# Substitutions in a minibinder against Stappiaceae MutT

The target was a Stappiaceae protein annotated as DNA mismatch repair protein MutT, or possibly one domain of it. Its site combined a largely hydrophobic helix near the N-terminus with several strands and neighboring loops.

Target sequence: MAFSYSGPDYRPSLLQSVLAMFRRPARLQIAALCHRMREGKVEVLLVTSKSTRRWILPKGWPILSRRAHRTAAIEAFEEAGVTGRVHKNPFASFSSYKGGEAGLKLRTEILVFLVDVESEAEEFPDSAERDVRWVSIKDAVRMTNEPGLIDVFRKLNHLYG

Starting 72-residue minibinder: NSDVSDDDFIDELKKALAKNPEAQAFHESEENPQESEFLLYILFAKNPGGSLKDFLDIVIEALAIRKREADQ

Here is the predicted structure of the unmutated complex.
């Protein structure tokens, strides 16, 4: 039986993946991978999540009418008090699965932008609610429990290593 | 990671949508079209070896299917 909506090189699995995206859409968040050089070593910035107190990247929902890298810059300041040069092209992405309604997991795609940190503030919108920590890439890998975020850190390490 | 930026992907997606009224209609009817554009970009970036044109052809087909399903 021929499949009228697939081409020879686009076997049904890819078309079905795209269709599934529109039938059960994931949500999107934008994250900032804030990094710096300190004494010849690369450090990354982590913040604690508000509800589970896990170490994550600064992140938030897309801001309508703004480009995604601008959202990353905004979240870096609001959640971690840092500013700097935000790379316009995405660095990486990963899937995160969080509890949804009645215990169902919701898939959120996290689009990650690099931020070359240039300054830090002690007072910022979330400063009373979040811990903020600069760590080596090796420690960042150890501190996170998100498999996709570990891959992001490994990608960054490869660029410096 | 793909060699195609999110800006370039979205520009090409919009060009393809402009040529396909059913697909464009479904995309315009989405609650959050901008979010969908980024999610499609992420799916494209995860698809090793596929060309942008070939991926967009599949997206257009899928959107047209969804439009016809929504009209039922």

All structures and effects on binding were computed, and none was measured.

Initially, binder helix 4 lay along target L14, V18, L19 and F22, helix 3 reached from that helix to the target strands, and helix 1 approached target P90. Each variant was compared with the parent sequence, meaning the best design at that point, and its substitutions were carried forward only where stated.

## 1. F26Y/L40F

F26Y/L40F underperformed in silico. In the parent sequence, binder F26 and L40 both touched target F22, and L40 also met target M21. The variant could not be placed reliably on the target. A hydroxyl or a bulkier ring may have fitted this nonpolar patch poorly, but neither was tested alone.

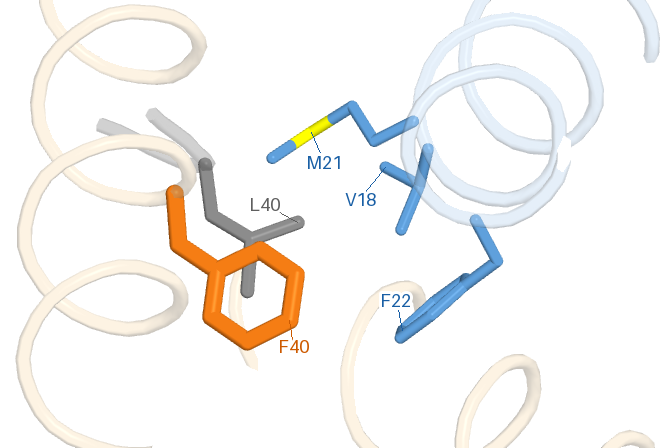
L40F near target V18, M21 and F22, with the old side chain in gray, the new one in orange and target residues in blue. Dashes in these pictures mark polar contacts in a single prediction; a bond that most other predictions lack is treated as absent in the text.

## 2. L39Y/L43I/A62G

Predicted affinity decreased with L39Y/L43I/A62G. Binder L39 had contacted target M21, L28 and E109, while binder L43 and A62 had both met target V18. No dependable complex emerged. Crowding by tyrosine, branching in isoleucine and helix destabilization by glycine were all possible causes.

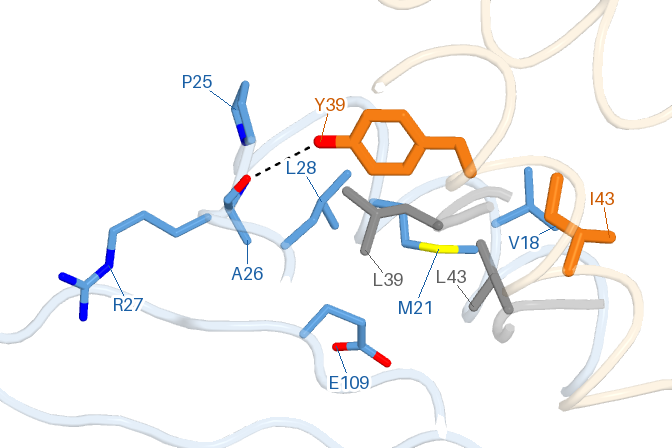
L39Y and L43I with target residues including V18, M21, L28 and E109.

## 3. L39Q/K46Q

L39Q/K46Q was expected to be a weaker binder. It put a polar amide at the hydrophobic contact of binder L39 and removed the charge that had paired binder K46 with target E109. Either change could have mattered, and the variant's binding geometry remained uncertain.

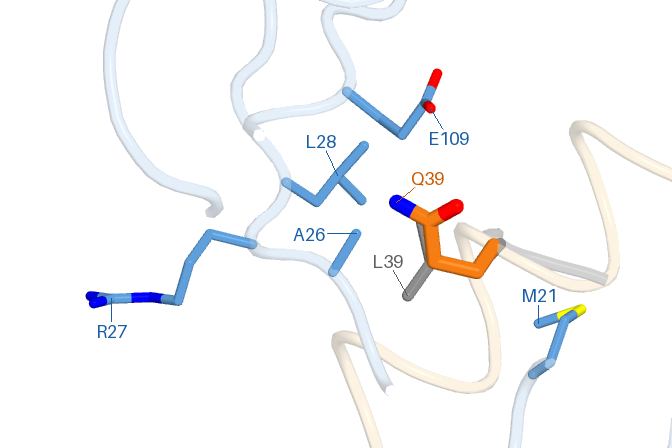
L39Q among target M21, A26, R27, L28 and E109.

## 4. Q34E/L39A

Q34E/L39A was computed to be unfavorable. Binder Q34 had only grazed target L64, S65 and R66, whereas binder L39 had bridged the target's helix and strands. The new contacts could not be assigned. Every variant lacking L39 had fared worse, suggesting that leucine suited this spot, although each carried other substitutions.

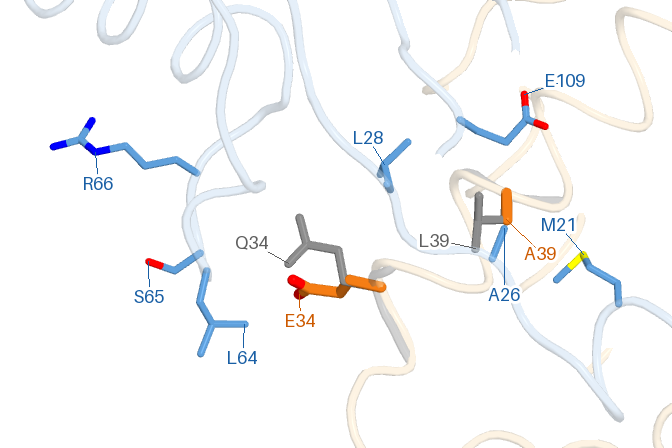
L39A and Q34E, overlaid on the parent sequence's pose, near target M21, L28, L64 and R66.

## 5. D6L

D6L increased predicted affinity by a large margin. Both the aspartate and the leucine lay against target P90, so the gain probably came from matching a nonpolar proline ring with a hydrocarbon side chain and avoiding the cost of desolvating a carboxylate. The gain came even though binder E35 lost its salt bridge to target R27. This variant became the parent sequence.

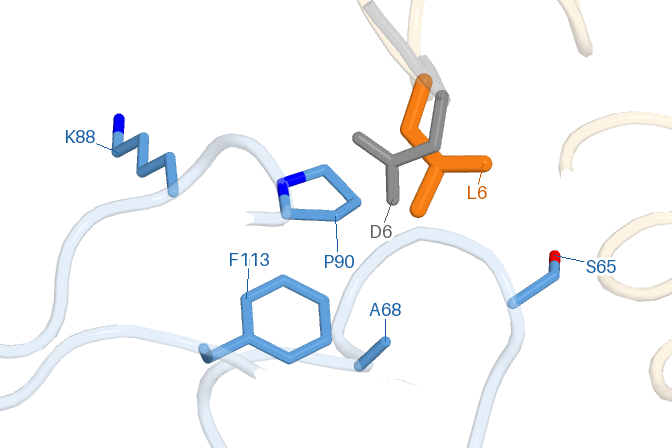
D6L beside target A68, K88, P90 and F113.

## 6. V59M

V59M was predicted to be damaging. Binder V59 had rested on target V18, which methionine scarcely reached. The compact valine apparently fitted better than a long, flexible chain, and a new contact between binder S36 and target F22 did not compensate.

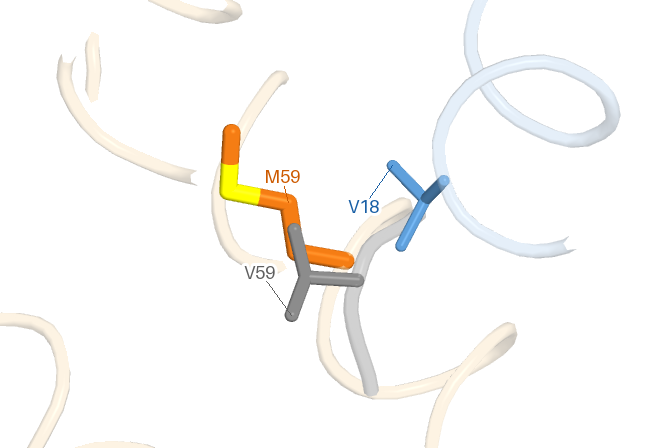
V59M next to target V18.

## 7. D11Q

With D11Q, predicted affinity decreased sharply. D11, in binder helix 1, had formed a salt bridge with target R66, while glutamine made no persistent target contact. This single substitution suggested that negative charge was important here.

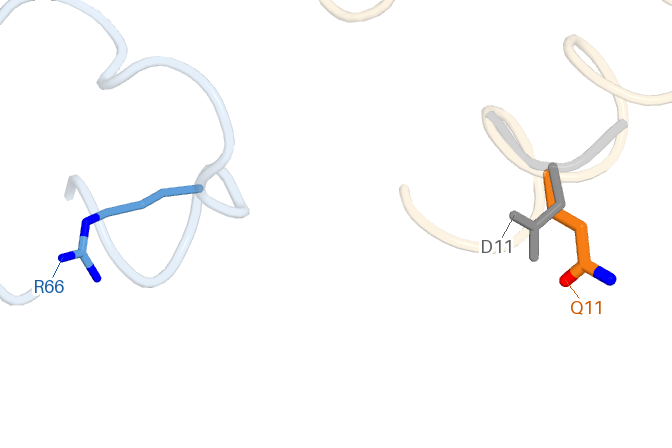
D11Q and target R66.

## 8. D11Q/Q34H

D11Q/Q34H underperformed greatly in silico. The salt bridge to target R66 was again lost, while binder H34 met target L64, where glutamine had held no stable contact. D11Q alone had caused a large decline, so it probably accounted for this one too.

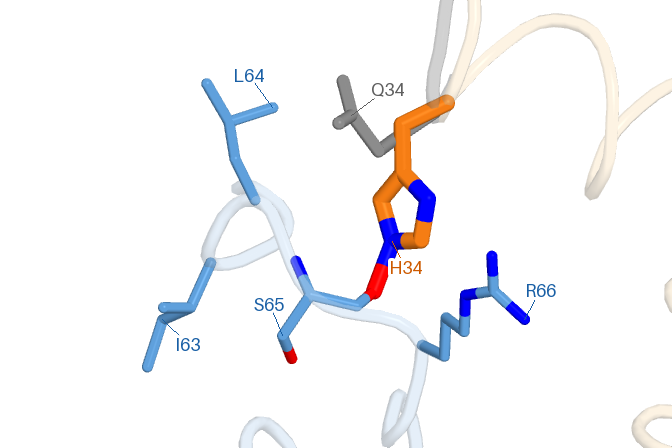
Q34H alongside target I63, L64, S65 and R66.

## 9. I65Y

The I65Y variant was expected to be a much weaker binder. In binder helix 4, tyrosine kept the isoleucine's contact with target L19 and also reached target M1 and F3. These contacts did not explain the decline.

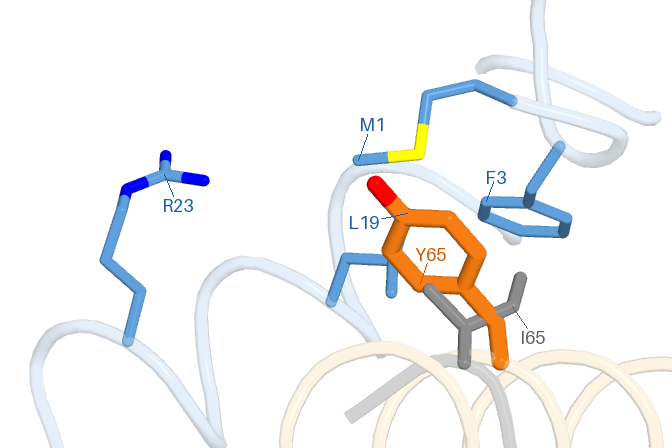
I65Y with target M1, F3, L19 and R23.

## 10. E30Q/F38D/R66Y

E30Q/F38D/R66Y left predicted affinity essentially unchanged. Binder Q30 stayed on target F22. Binder D38 retained target L28 and L111 but lost the phenylalanine's contacts with target L64 and A68. Replacing binder R66 with tyrosine removed a positive charge near target R23 and added a hydrogen bond to the backbone of target L19. Gains and losses may have cancelled, or each may have been small.

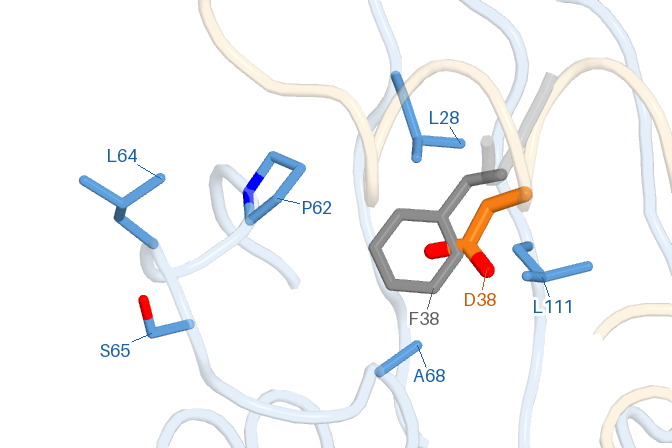
F38D amid target L28, L64, A68 and L111.

## 11. Q34E

On its own, Q34E was predicted to be tolerated, without a clear benefit. Unlike the glutamine, binder E34 settled against target L64 and hydrogen-bonded to the backbone of target S65. The neutral result pointed to L39A as the likelier liability in variant 4, although the parent sequence had since changed.

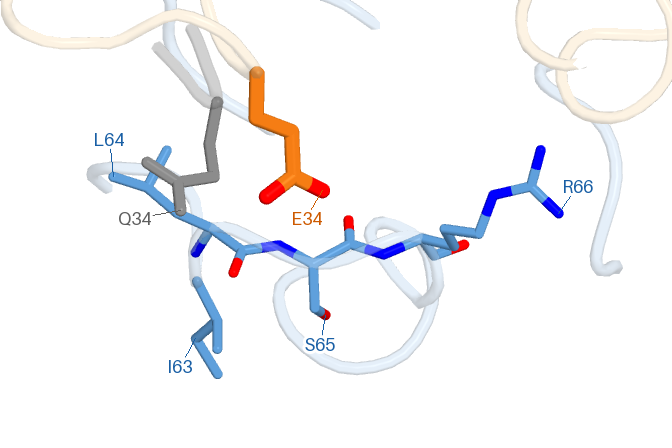
Q34E beside target I63, L64, S65 and R66.

## 12. L6W/L40V/V59I

L6W/L40V/V59I was computed to be highly unfavorable. Binder L6 had contacted target P90, binder L40 target M21 and F22, and binder V59 target V18. The variant gave no trustworthy bound arrangement. All the replacements were hydrophobic, which suggested a mismatch of size or shape, but the responsible position could not be identified.

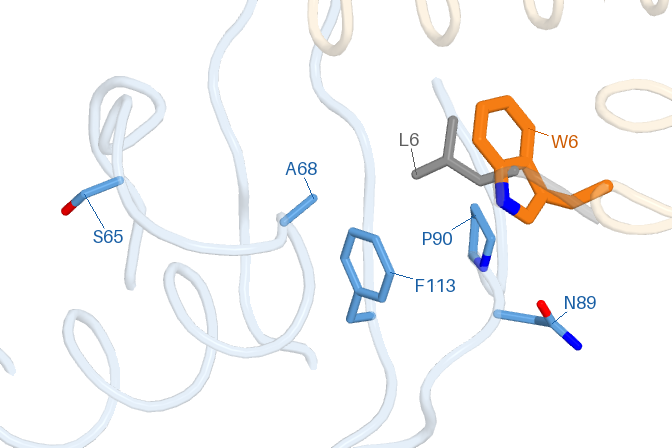
L6W near target A68, N89, P90 and F113.

## 13. E30Q/G50V

E30Q/G50V outperformed the parent sequence in silico. In a binder loop, V50 reached target Y10 and L14, where glycine had made no lasting contact, and binder Q30 remained on target F22. Elsewhere, binder E61 gained a salt bridge to target R11, binder Q34 a hydrogen bond to the backbone of target R66, and binder A62 a contact with target F22. Covering more hydrophobic surface with valine was a plausible explanation, though neither substitution was isolated. Both were carried forward.

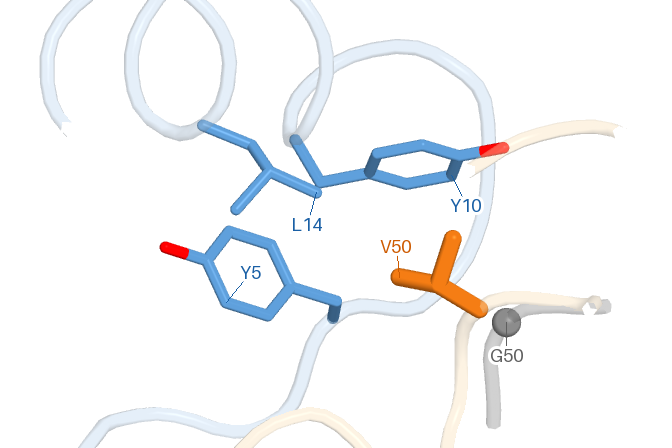
G50V near target Y5, Y10 and L14, with the previous binder overlaid on the new pose.

## 14. H27F/E35V/F38M

H27F/E35V/F38M was predicted to be advantageous. In binder helix 2, F27 joined the cluster around target F22, which histidine had not steadily engaged. In helix 3, V35 kept target L28 but gave up target P62 and a salt bridge to target R27, present again in the parent sequence. Binder M38 also kept target L28 and exchanged target A68 for L111. Nearby, binder Q34 moved its hydrogen bond to the backbone of target L64.

A better nonpolar fit may have outweighed the lost charge pair, but individual contributions were unresolved. All three substitutions entered the parent sequence.

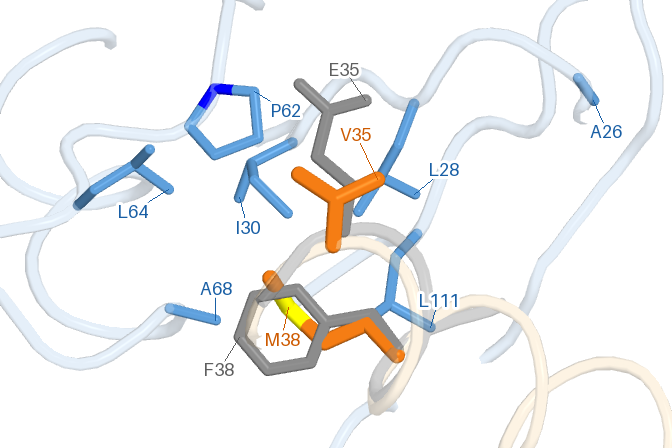
F38M and E35V with target L28, P62, A68 and L111.

## 15. F55L/V59R/E69D

Predicted affinity decreased steeply for F55L/V59R/E69D, all in binder helix 4. L55 nearly lost touch with target L14, R59 left target V18 for F22, and the shorter D69 did not maintain the salt bridge to target R23. Binder F27 and L40 also lost target F22, despite a gain elsewhere in a hydrogen bond from binder K46 to target S95. Arginine may have disrupted the hydrophobic cluster, though any of the substitutions could have contributed.

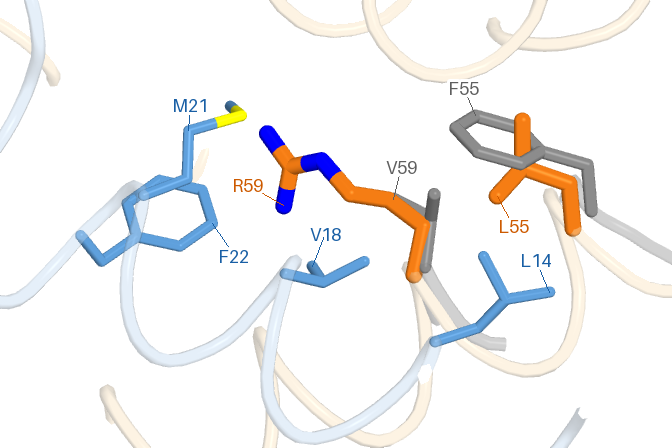
V59R and F55L facing target L14, V18, M21 and F22.

## 16. L6M

L6M was computed to be neutral. Binder M6 preserved the contact with target P90 and the backbone hydrogen bond to target N89, and it extended to target L111. Binder D7 also gained a salt bridge to target K88. Either medium-sized hydrophobic side chain seemed sufficient, and leucine was retained.

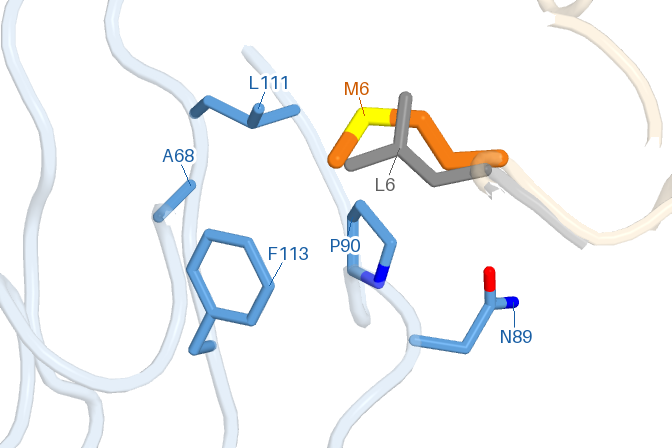
L6M among target N89, P90, L111 and F113.

## 17. F26A/Y41W/L63K

F26A/Y41W/L63K performed about as well as the parent sequence in silico. Binder A26 lost target F22, while binder K63 still touched it, presumably through its aliphatic stem. Binder W41 kept target P90 and added L111. The remaining neighbors of target F22 may have made binder F26 dispensable, or tryptophan may have offset its loss.

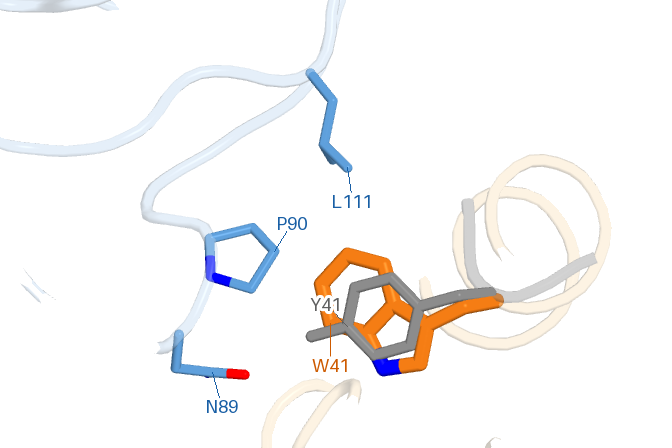
Y41W next to target N89, P90 and L111.

## 18. S5E/D54E/I58A

S5E/D54E/I58A was predicted to be tolerated, with little net change. Binder E5 made closer contact with target N89, E54 lost the aspartate's hydrogen bond to target Y10, and A58 kept target L14 but lost R11 and L15. Binder F55 gained target V18, and at target F22, binder V59 moved in as F26 and Q30 withdrew. This repacking may have absorbed the losses.

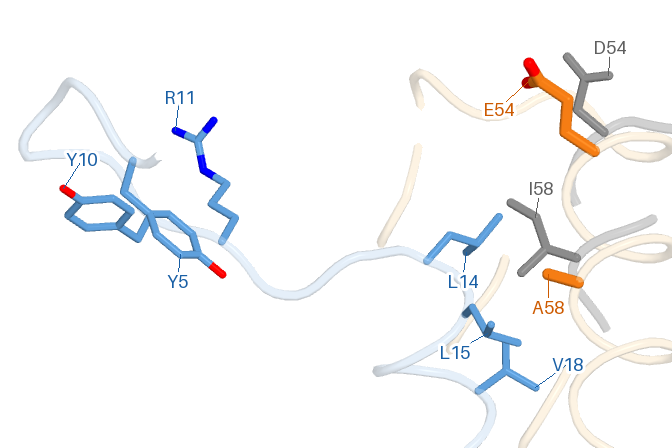
I58A and D54E near target Y10, R11, L14 and L15.

## Best design and target preferences

Variant 14 was the best overall. It carried D6L/H27F/E30Q/E35V/F38M/G50V, had a confidently modelled interface, and was expected to be a much stronger binder than the starting design.

Final sequence: NSDVSLDDFIDELKKALAKNPEAQAFFESQENPQVSEMLLYILFAKNPGVSLKDFLDIVIEALAIRKREADQ

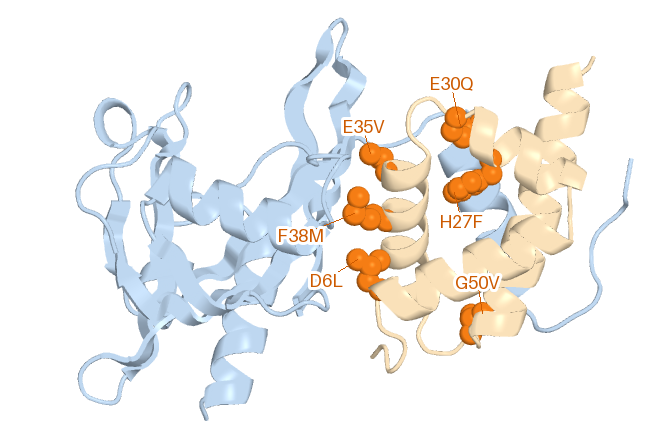
The final complex, with the target in pale blue, the binder in pale orange and side chains that differ from the start as orange spheres.

The predictions favored a broad hydrophobic interface supported by selected charge pairs. Single substitutions gave the firmest guidance: leucine or methionine at binder position 6 against target P90, aspartate at 11 for target R66, valine over methionine at 59 against target V18, and isoleucine over tyrosine at 65 against target L19.

Evidence from combined substitutions was less specific. It favored binder V50 against target Y10 and L14, binder F27 against target F22, and binder V35 and M38 against target L28. It also supported keeping binder L39 and L40 at the center of the interface and, more tentatively, L43, K46, F55, A62 and E69. Binder position 34 accepted glutamate, and positions 5, 26, 38, 41, 54, 58, 63 and 66 tolerated change in the combinations that proved neutral.

The predictions argued against aspartate at binder position 6, loss of the negative charge at 11, and larger side chains at 59 or 65. Side chains that matched the local shape and polarity of the target were generally favored, whereas additional contacts alone did not reliably raise predicted affinity.